# Mutations in a nanobody designed against a STAS/SEC14 domain-containing protein

The target was a STAS/SEC14 domain-containing protein from Plesiocystis pacifica.

Target sequence, possibly a single domain of the protein: MEHRVDLEEGGILHIRVRGTLSPEDVTQIAARMREAFSGGDQRLVLMDQREAEPRFSREARKAIQREAPELVWDRGGLYGLTHFNRMISRVIVGLVGRSKETRFFDTEDEARAWLRAGMAPRDPP

Starting nanobody, numbered sequentially along the chain: QVQLQESGGGLVQPGGSLTLSCAASGYSIKDYIMGWFRQAPGKENEGVAAIGWTDDYTTYADSVKGRFTISRDNAKDTVYLRMNSLKPEDTAIYYCASLGVSFGSDDDDVYWGQGTQVTVSS

Backbone model:
Amino acid sequence: MEHRVDLEEGGILHIRVRGTLSPEDVTQIAARMREAFSGGDQRLVLMDQREAEPRFSREARKAIQREAPELVWDRGGLYGLTHFNRMISRVIVGLVGRSKETRFFDTEDEARAWLRAGMAPRDPP
Amino acid sequence: QVQLQESGGGLVQPGGSLTLSCAASGYSIKDYIMGWFRQAPGKENEGVAAIGWTDDYTTYADSVKGRFTISRDNAKDTVYLRMNSLKPEDTAIYYCASLGVSFGSDDDDVYWGQGTQVTVSS
């Protein structure tokens, strides 16, 4: 599988997309997000899109719409998209209902800084 | 064979309005993300607006938010860009593009129109 989904220590779900998302990939990512966020307070997603091709078959589009209730986060930072692919990804993020929770960055460091700035103040573990 | 044809460009004064149209032939646009892009002389191509499968899913470049509106008429296979409060910096060639996955396995087709010139000049 070219895509990877890893929950980091510290609570950021790191998603790396390579190429296009099949309908099955969408379903699997939604399931992994549900598992990762089942006990957490804040749902923070970092998406590495440097090798993504945000173009979809009709069946992948239907999968995105079907899984939209499970594709949820409080903050999603996407990085590495070309300007062209960023426009496509903004539409996709809108289709899952997450436009207000999602921002696009040129670099991983910028995205991570934004995710951390949104964390609620809390006592150290 | 997918073809996209833009129309509606022209010369307009600052503060004016234009509506661009992009007519598709050779496929139905209802299943695809459609977008408008522009290129000013000496600048890189810039995304202006995109619209998902329905009018409910739109996005805009920050420089045009509140002034431009993208819409689609799937029955006519046509996408529109209504441009209000035009500024000299909106001067560019505007291109319509089909941004979805084409039918066919590995095809990376992004279909572009020929472009239509918008000139905003006092």

All structures and outcomes described here were predicted by computation, and none was measured in an experiment.

Trial 1. The binder mutations T54I in CDR2 and F103P in CDR3 together ranked better than the starting design. T54 had made no steady contact, whereas the hydrophobic I54 grazed target L95. F103 had brushed target R58, and P103 lay lightly against target K62 and Q65. The binder shifted, gaining a hydrogen bond from its V101 backbone to target Q65 but losing the contacts of its D31 and W53 with target R61 and of its V101 with target F56. Neither mutation could be credited separately, and the pair became the current lead.

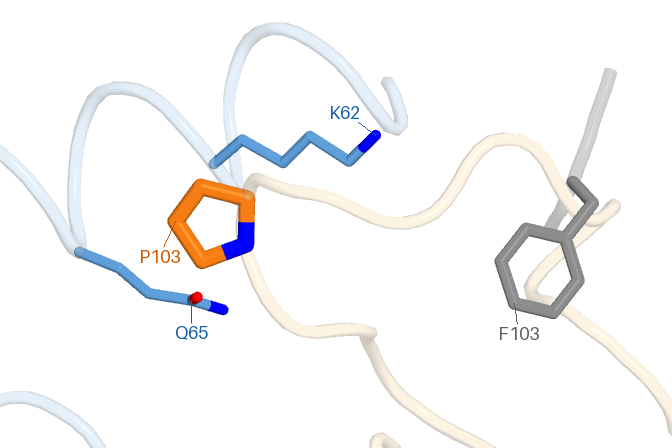
F103P near target K62 and Q65, with the old binder laid onto the new pose, the old side chain in gray, the new one in orange and target residues in blue. The close-ups each come from a single predicted structure, whose polar contacts are dashed; the description keeps to bonds found in a majority of the models.

Trial 2. G100P, in CDR3, ranked worse than the current lead. The glycine had rested lightly against target R61 and I88, and with proline the complex could not be modelled confidently. Proline restricts the backbone and removes its amide hydrogen, either of which may have disturbed this part of the loop.

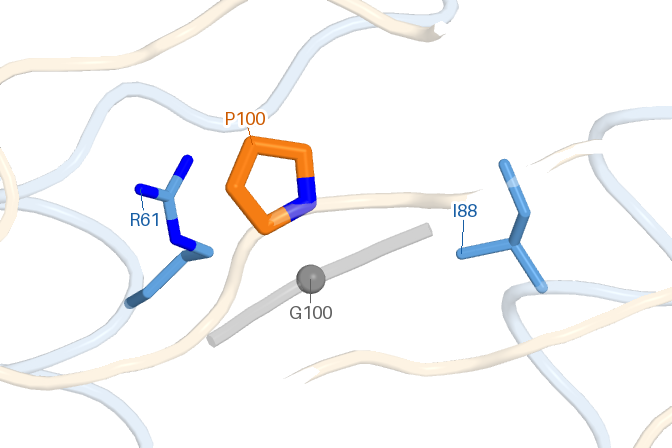
G100P beside target R61 and I88.

Trial 3. Combining G52S and T59A in CDR2 gave a design that ranked worse. G52 had only skimmed target V91, while the serine packed against target L95. Alanine at 59 kept the threonine's contact with target R90. In CDR3, the hydrogen bond from the V101 backbone to target Q65 disappeared, a possible cost that could not be assigned to either mutation.

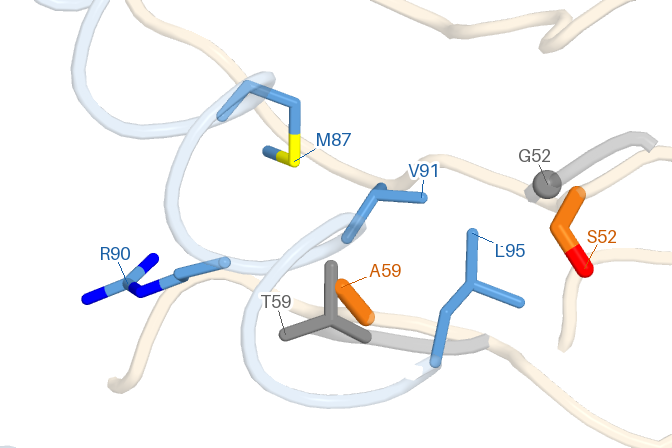
T59A and G52S with target M87, R90, V91 and L95.

Trial 4. G52T in CDR2, with S102V and S105G in CDR3, ranked far worse. In the current lead, G52 sat at the edge of target V91, S102 brushed target K62 and Q65, and the S105 backbone hydrogen-bonded to K62. The variant had no reliable placement on the target. Two branched side chains and a newly flexible glycine could have reshaped both loops, but their separate effects were unknown.

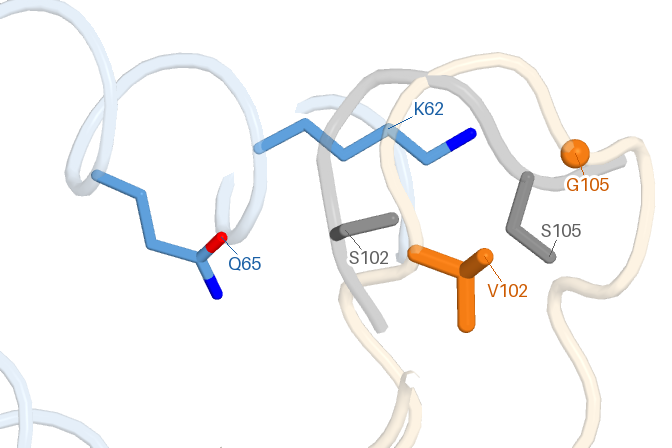
S102V and S105G near target K62 and Q65, with the variant laid onto the earlier design's pose.

Trial 5. On its own, G52S ranked worse than the current lead. The serine again exchanged a slight contact with target V91 for packing against target L95, and no other contact changed, so the contacts did not explain the result. The outcome did show that T59A was not needed to produce a decline like that of trial 3.

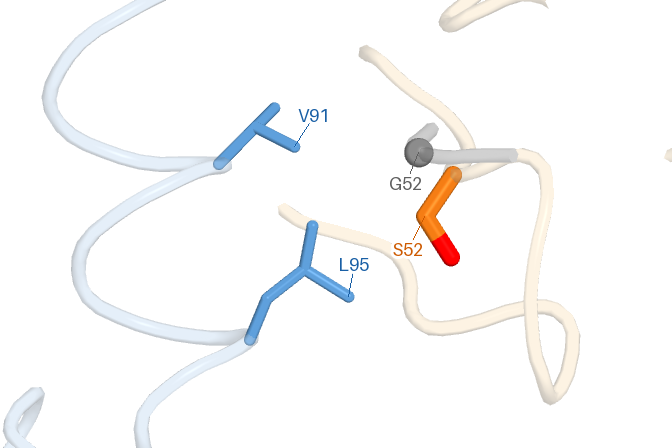
G52S with target V91 and L95.

Trial 6. A variant carrying Y57S and T59L in CDR2 and V110G in CDR3 ranked far worse. Y57 had lain across target V91, G94 and L95 and hydrogen-bonded to target S99, while T59 met target R90 and V110 met target F84. No trustworthy complex emerged after the change. Serine and glycine offer little of the nonpolar surface that tyrosine and valine had supplied, so lost packing was a plausible cause.

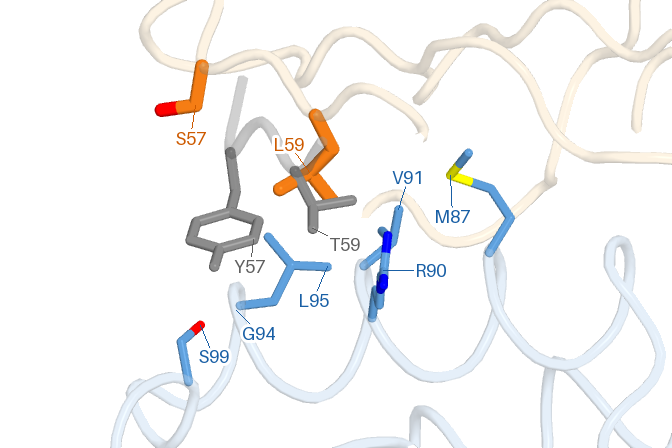
Y57S and T59L with target M87, R90, V91, G94, L95 and S99.

Trial 7. The reversion I54T in CDR2, made with S105T and D109F in CDR3, ranked worse. None of the new residues held a steady contact. Previously, I54 had grazed target L95, the S105 backbone had bonded to target K62, and D109 had lain near target R58 and R61, whose charge suits aspartate better than phenylalanine. The binder shifted and its D31 and W53 regained target R61. However, Y57 lost target V91 and S99, and V101 lost its bond to target Q65, apparently an unfavorable exchange.

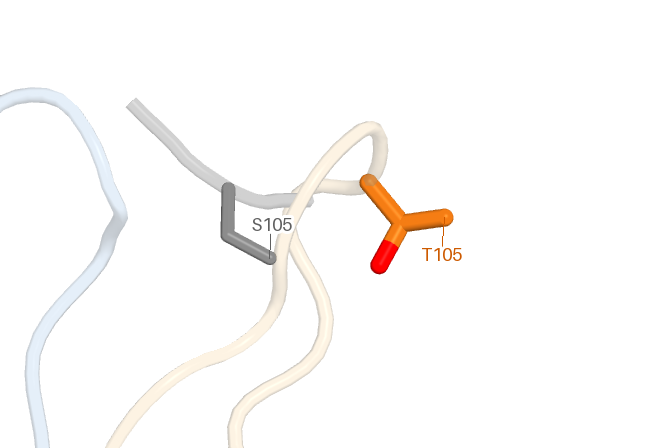
S105T, with the old binder laid onto the new pose and no target residue close enough to be drawn.

Trial 8. Y57L in CDR2, together with L99I and the reversion P103F in CDR3, ranked far worse. The binder's position became uncertain, leaving only the old contacts as a guide. L99 had packed against target F84 and I88 and bonded through its backbone to target R61, and P103 had brushed target K62 and Q65. Leucine at 57 remained hydrophobic but lacked the flat ring and the hydroxyl that had reached target S99, which may have contributed.

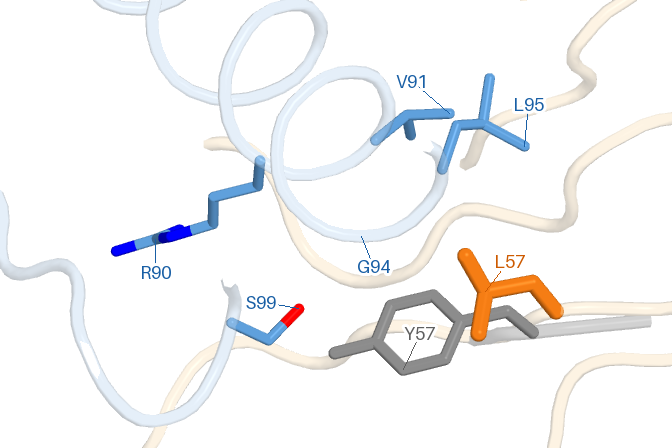
Y57L with target R90, V91, G94, L95 and S99.

Trial 9. The neighboring CDR3 mutations L99I and G100P ranked worse as a pair. I99 kept the leucine's packing against target F84 and I88 and added packing against target R61. The backbone hydrogen bond to R61 moved from position 99 to position 100, where glycine had made only slight contact. Elsewhere, framework F37 lost target F84 and V101 lost its bond to target Q65, losses that may have outweighed the gain.

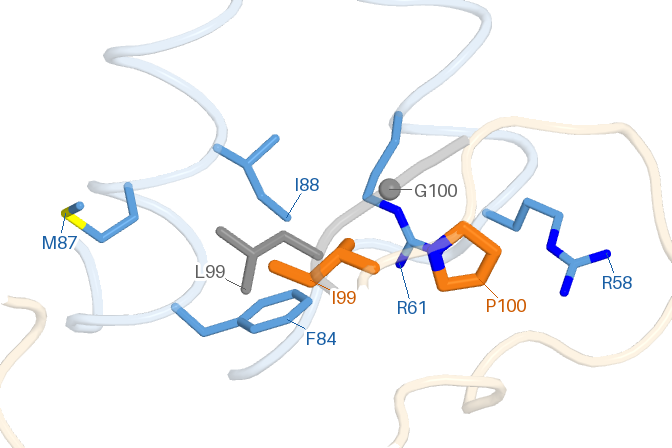
L99I and G100P with target R58, R61, F84, M87 and I88.

Trial 10. With I54P and T59N in CDR2 and L99A in CDR3, the design ranked far worse. The original residues had touched target L95 (I54, lightly), R90 (T59), and R61, F84 and I88 (L99). The variant could not be placed with confidence. Alanine was probably too short to fill the leucine's hydrophobic site, although the proline or asparagine could also have been responsible.

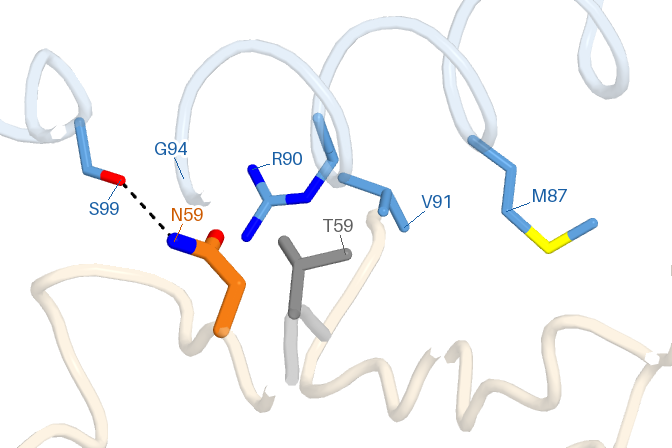
T59N with target M87, R90, V91, G94 and S99.

Trial 11. I51K in CDR2 and D107Q in CDR3 together ranked far worse. I51 had just reached target V91, and the D107 backbone had hydrogen-bonded to target R58. The variant yielded no dependable model of the complex. Position 51 usually points into a nanobody's core, where lysine would be poorly accommodated, and glutamine removed a negative charge near a basic part of the target. Either change might have mattered.

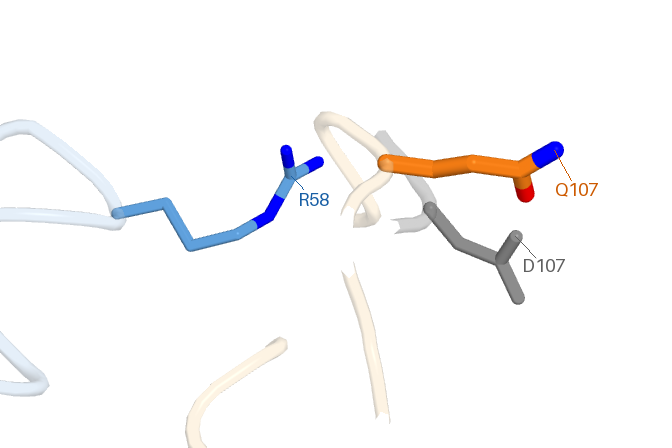
D107Q beside target R58.

Trial 12. G52S in CDR2, joined by L99I and G104E in CDR3, ranked better and became the current lead. S52 packed against target L95, in place of the glycine's slight contact with target V91. I99 gave up its backbone bond to target R61 but packed against R61, F84 and I88. G100 now bonded to R61, and V101 packed against it while losing its bond to target Q65. Position 104 made no steady contact before or after, though glutamate may have complemented the basic target surface or altered the loop's shape. Since G52S alone had ranked worse, the gain evidently depended on one or both of its partners.

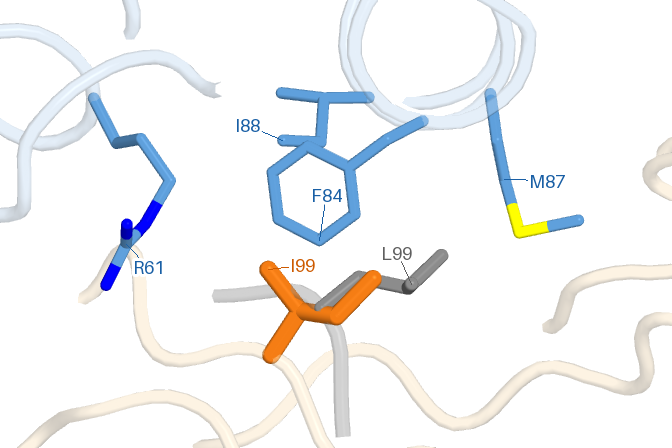
L99I with target R61, F84, M87 and I88.

Trial 13. Three CDR3 mutations, G100P, D107S and V110I, ranked worse than the new lead. P100 kept the backbone bond to target R61 and also packed against it. S107 made a backbone bond to target R58, which D107 now only grazed in the lead, and I110 reached R61 as well as target F84. Binder V101 gained packing against target Q65, and D108 formed a salt bridge with R58, but D109 lost its salt bridge with R61. Crowding around that arginine may have cost more than the added contacts supplied.

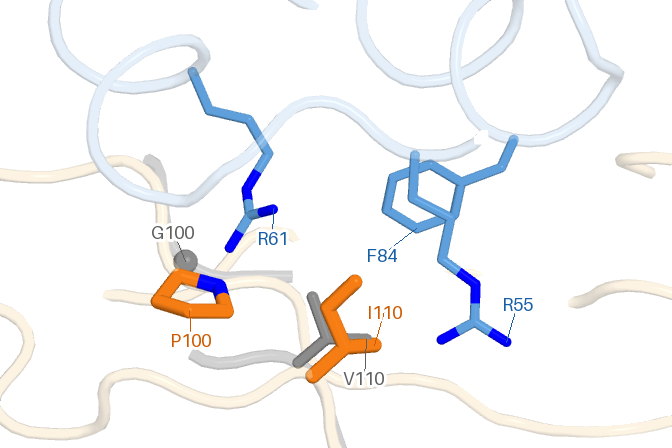
V110I and G100P with target R55, R61 and F84.

Trial 14. V110I alone also ranked worse. The isoleucine kept the valine's packing against target F84 and extended to target R61, with no contact lost elsewhere. The contacts offered no clear explanation, though the result suggested that valine was already large enough for this site.

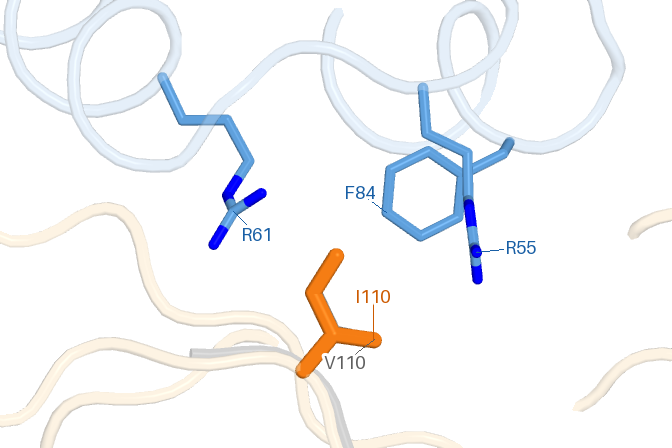
V110I with target R55, R61 and F84.

Trial 15. Y57H in CDR2, with D106S and D109R in CDR3, ranked far worse. H57 retained target G94 but lost the tyrosine's packing against target V91 and its hydrogen bond to target S99. S106 lost the aspartate's light contacts with target R58 and K62. R109 only brushed target R55, where D109 had formed a salt bridge with target R61. As the binder shifted, its W53 traded target Q65 for R61 and I92, its E46 left target H83, and its I99 left R61. Removing two acids and adding an arginine probably suited this basic surface poorly, though the tyrosine's loss could have mattered as much.

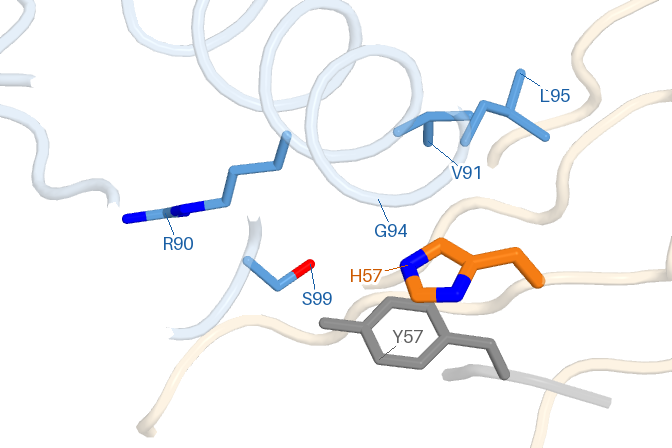
Y57H with target R90, V91, G94, L95 and S99.

Trial 16. The single CDR2 mutation D55K ranked better and was carried forward as the current lead. The aspartate had made no steady contact, whereas the lysine packed against target L95, and the neighboring binder I54 now packed there too. No salt bridge appeared, so the benefit probably came from lysine's long hydrocarbon stem helping to cover the leucine.

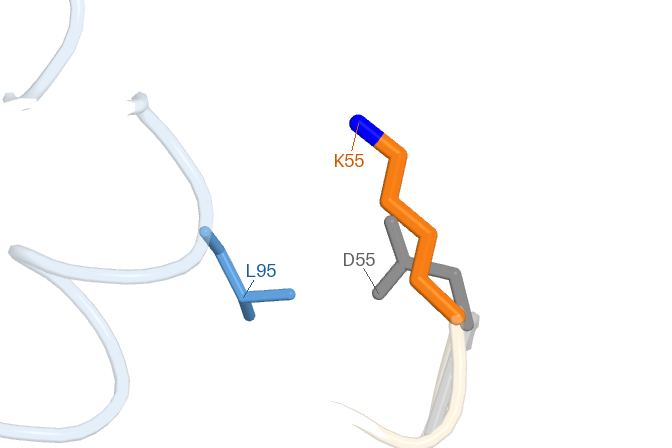
D55K beside target L95.

Trial 17. G100P and V110I, both in CDR3, ranked far worse than the current lead. P100 merely brushed target R61, to which the glycine backbone had hydrogen-bonded. I110 kept target F84 but lost the contact that valine made with target R55 in this lead. Framework G47 lost its backbone bond to target H83, and binder K55 lost target L95, suggesting that the disturbance spread well beyond CDR3.

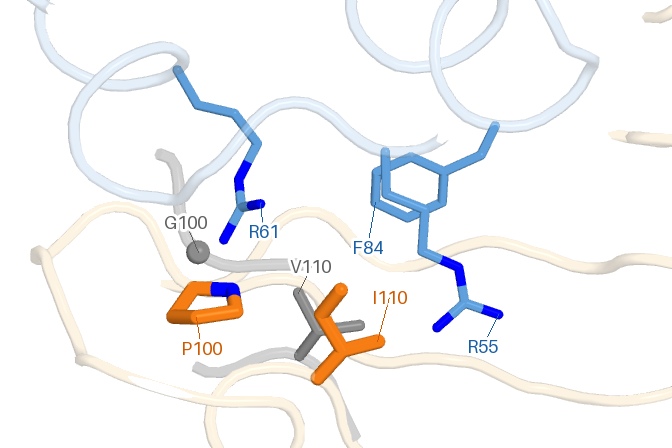
V110I and G100P with target R55, R61 and F84.

The best design overall was that of trial 16, which carried G52S, T54I, D55K, L99I, F103P and G104E. It ranked far better than the starting design, and its interface was predicted with confidence.

Final sequence: QVQLQESGGGLVQPGGSLTLSCAASGYSIKDYIMGWFRQAPGKENEGVAAISWIKDYTTYADSVKGRFTISRDNAKDTVYLRMNSLKPEDTAIYYCASIGVSPESDDDDVYWGQGTQVTVSS

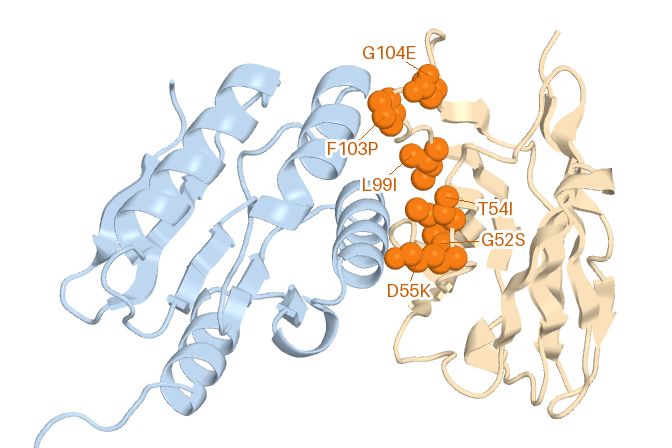
The final complex, with the target in pale blue, the binder in pale orange and the side chains that differ from the start as orange spheres.

The predictions favored a binder that covered the target's hydrophobic helical surface while meeting its arginines with acids and backbone hydrogen bonds. Target F84 was surrounded by the nonpolar binder residues F37, I99, V110 and W112, with I99 also reaching target I88. Binder F37 and A50 covered target M87, and binder F37, E46 and G47 engaged target H83. Around target L95, the favored arrangement was S52 and W53 beside side chains with substantial hydrocarbon surface, I54 and K55. Binder I33 and Y57 covered target V91, and T59 met target R90. Tyrosine appeared well suited to position 57, lying over target G94 and bonding to target S99. Every design that replaced it ranked far worse, although each also carried other mutations.

At target R58 and R61, the predictions favored an acidic CDR3, with D109 forming a salt bridge to R61 and the backbones of G100 and D106 bonding to R61 and R58, respectively. They disfavored proline at 100 and isoleucine at 110, both alone and in combination, as well as the combinations that removed CDR3 aspartates or sharply shortened the side chains at 99 or 110. An added contact was not enough to make a design rank better, and serine at 52 was favored only in the company of L99I and G104E.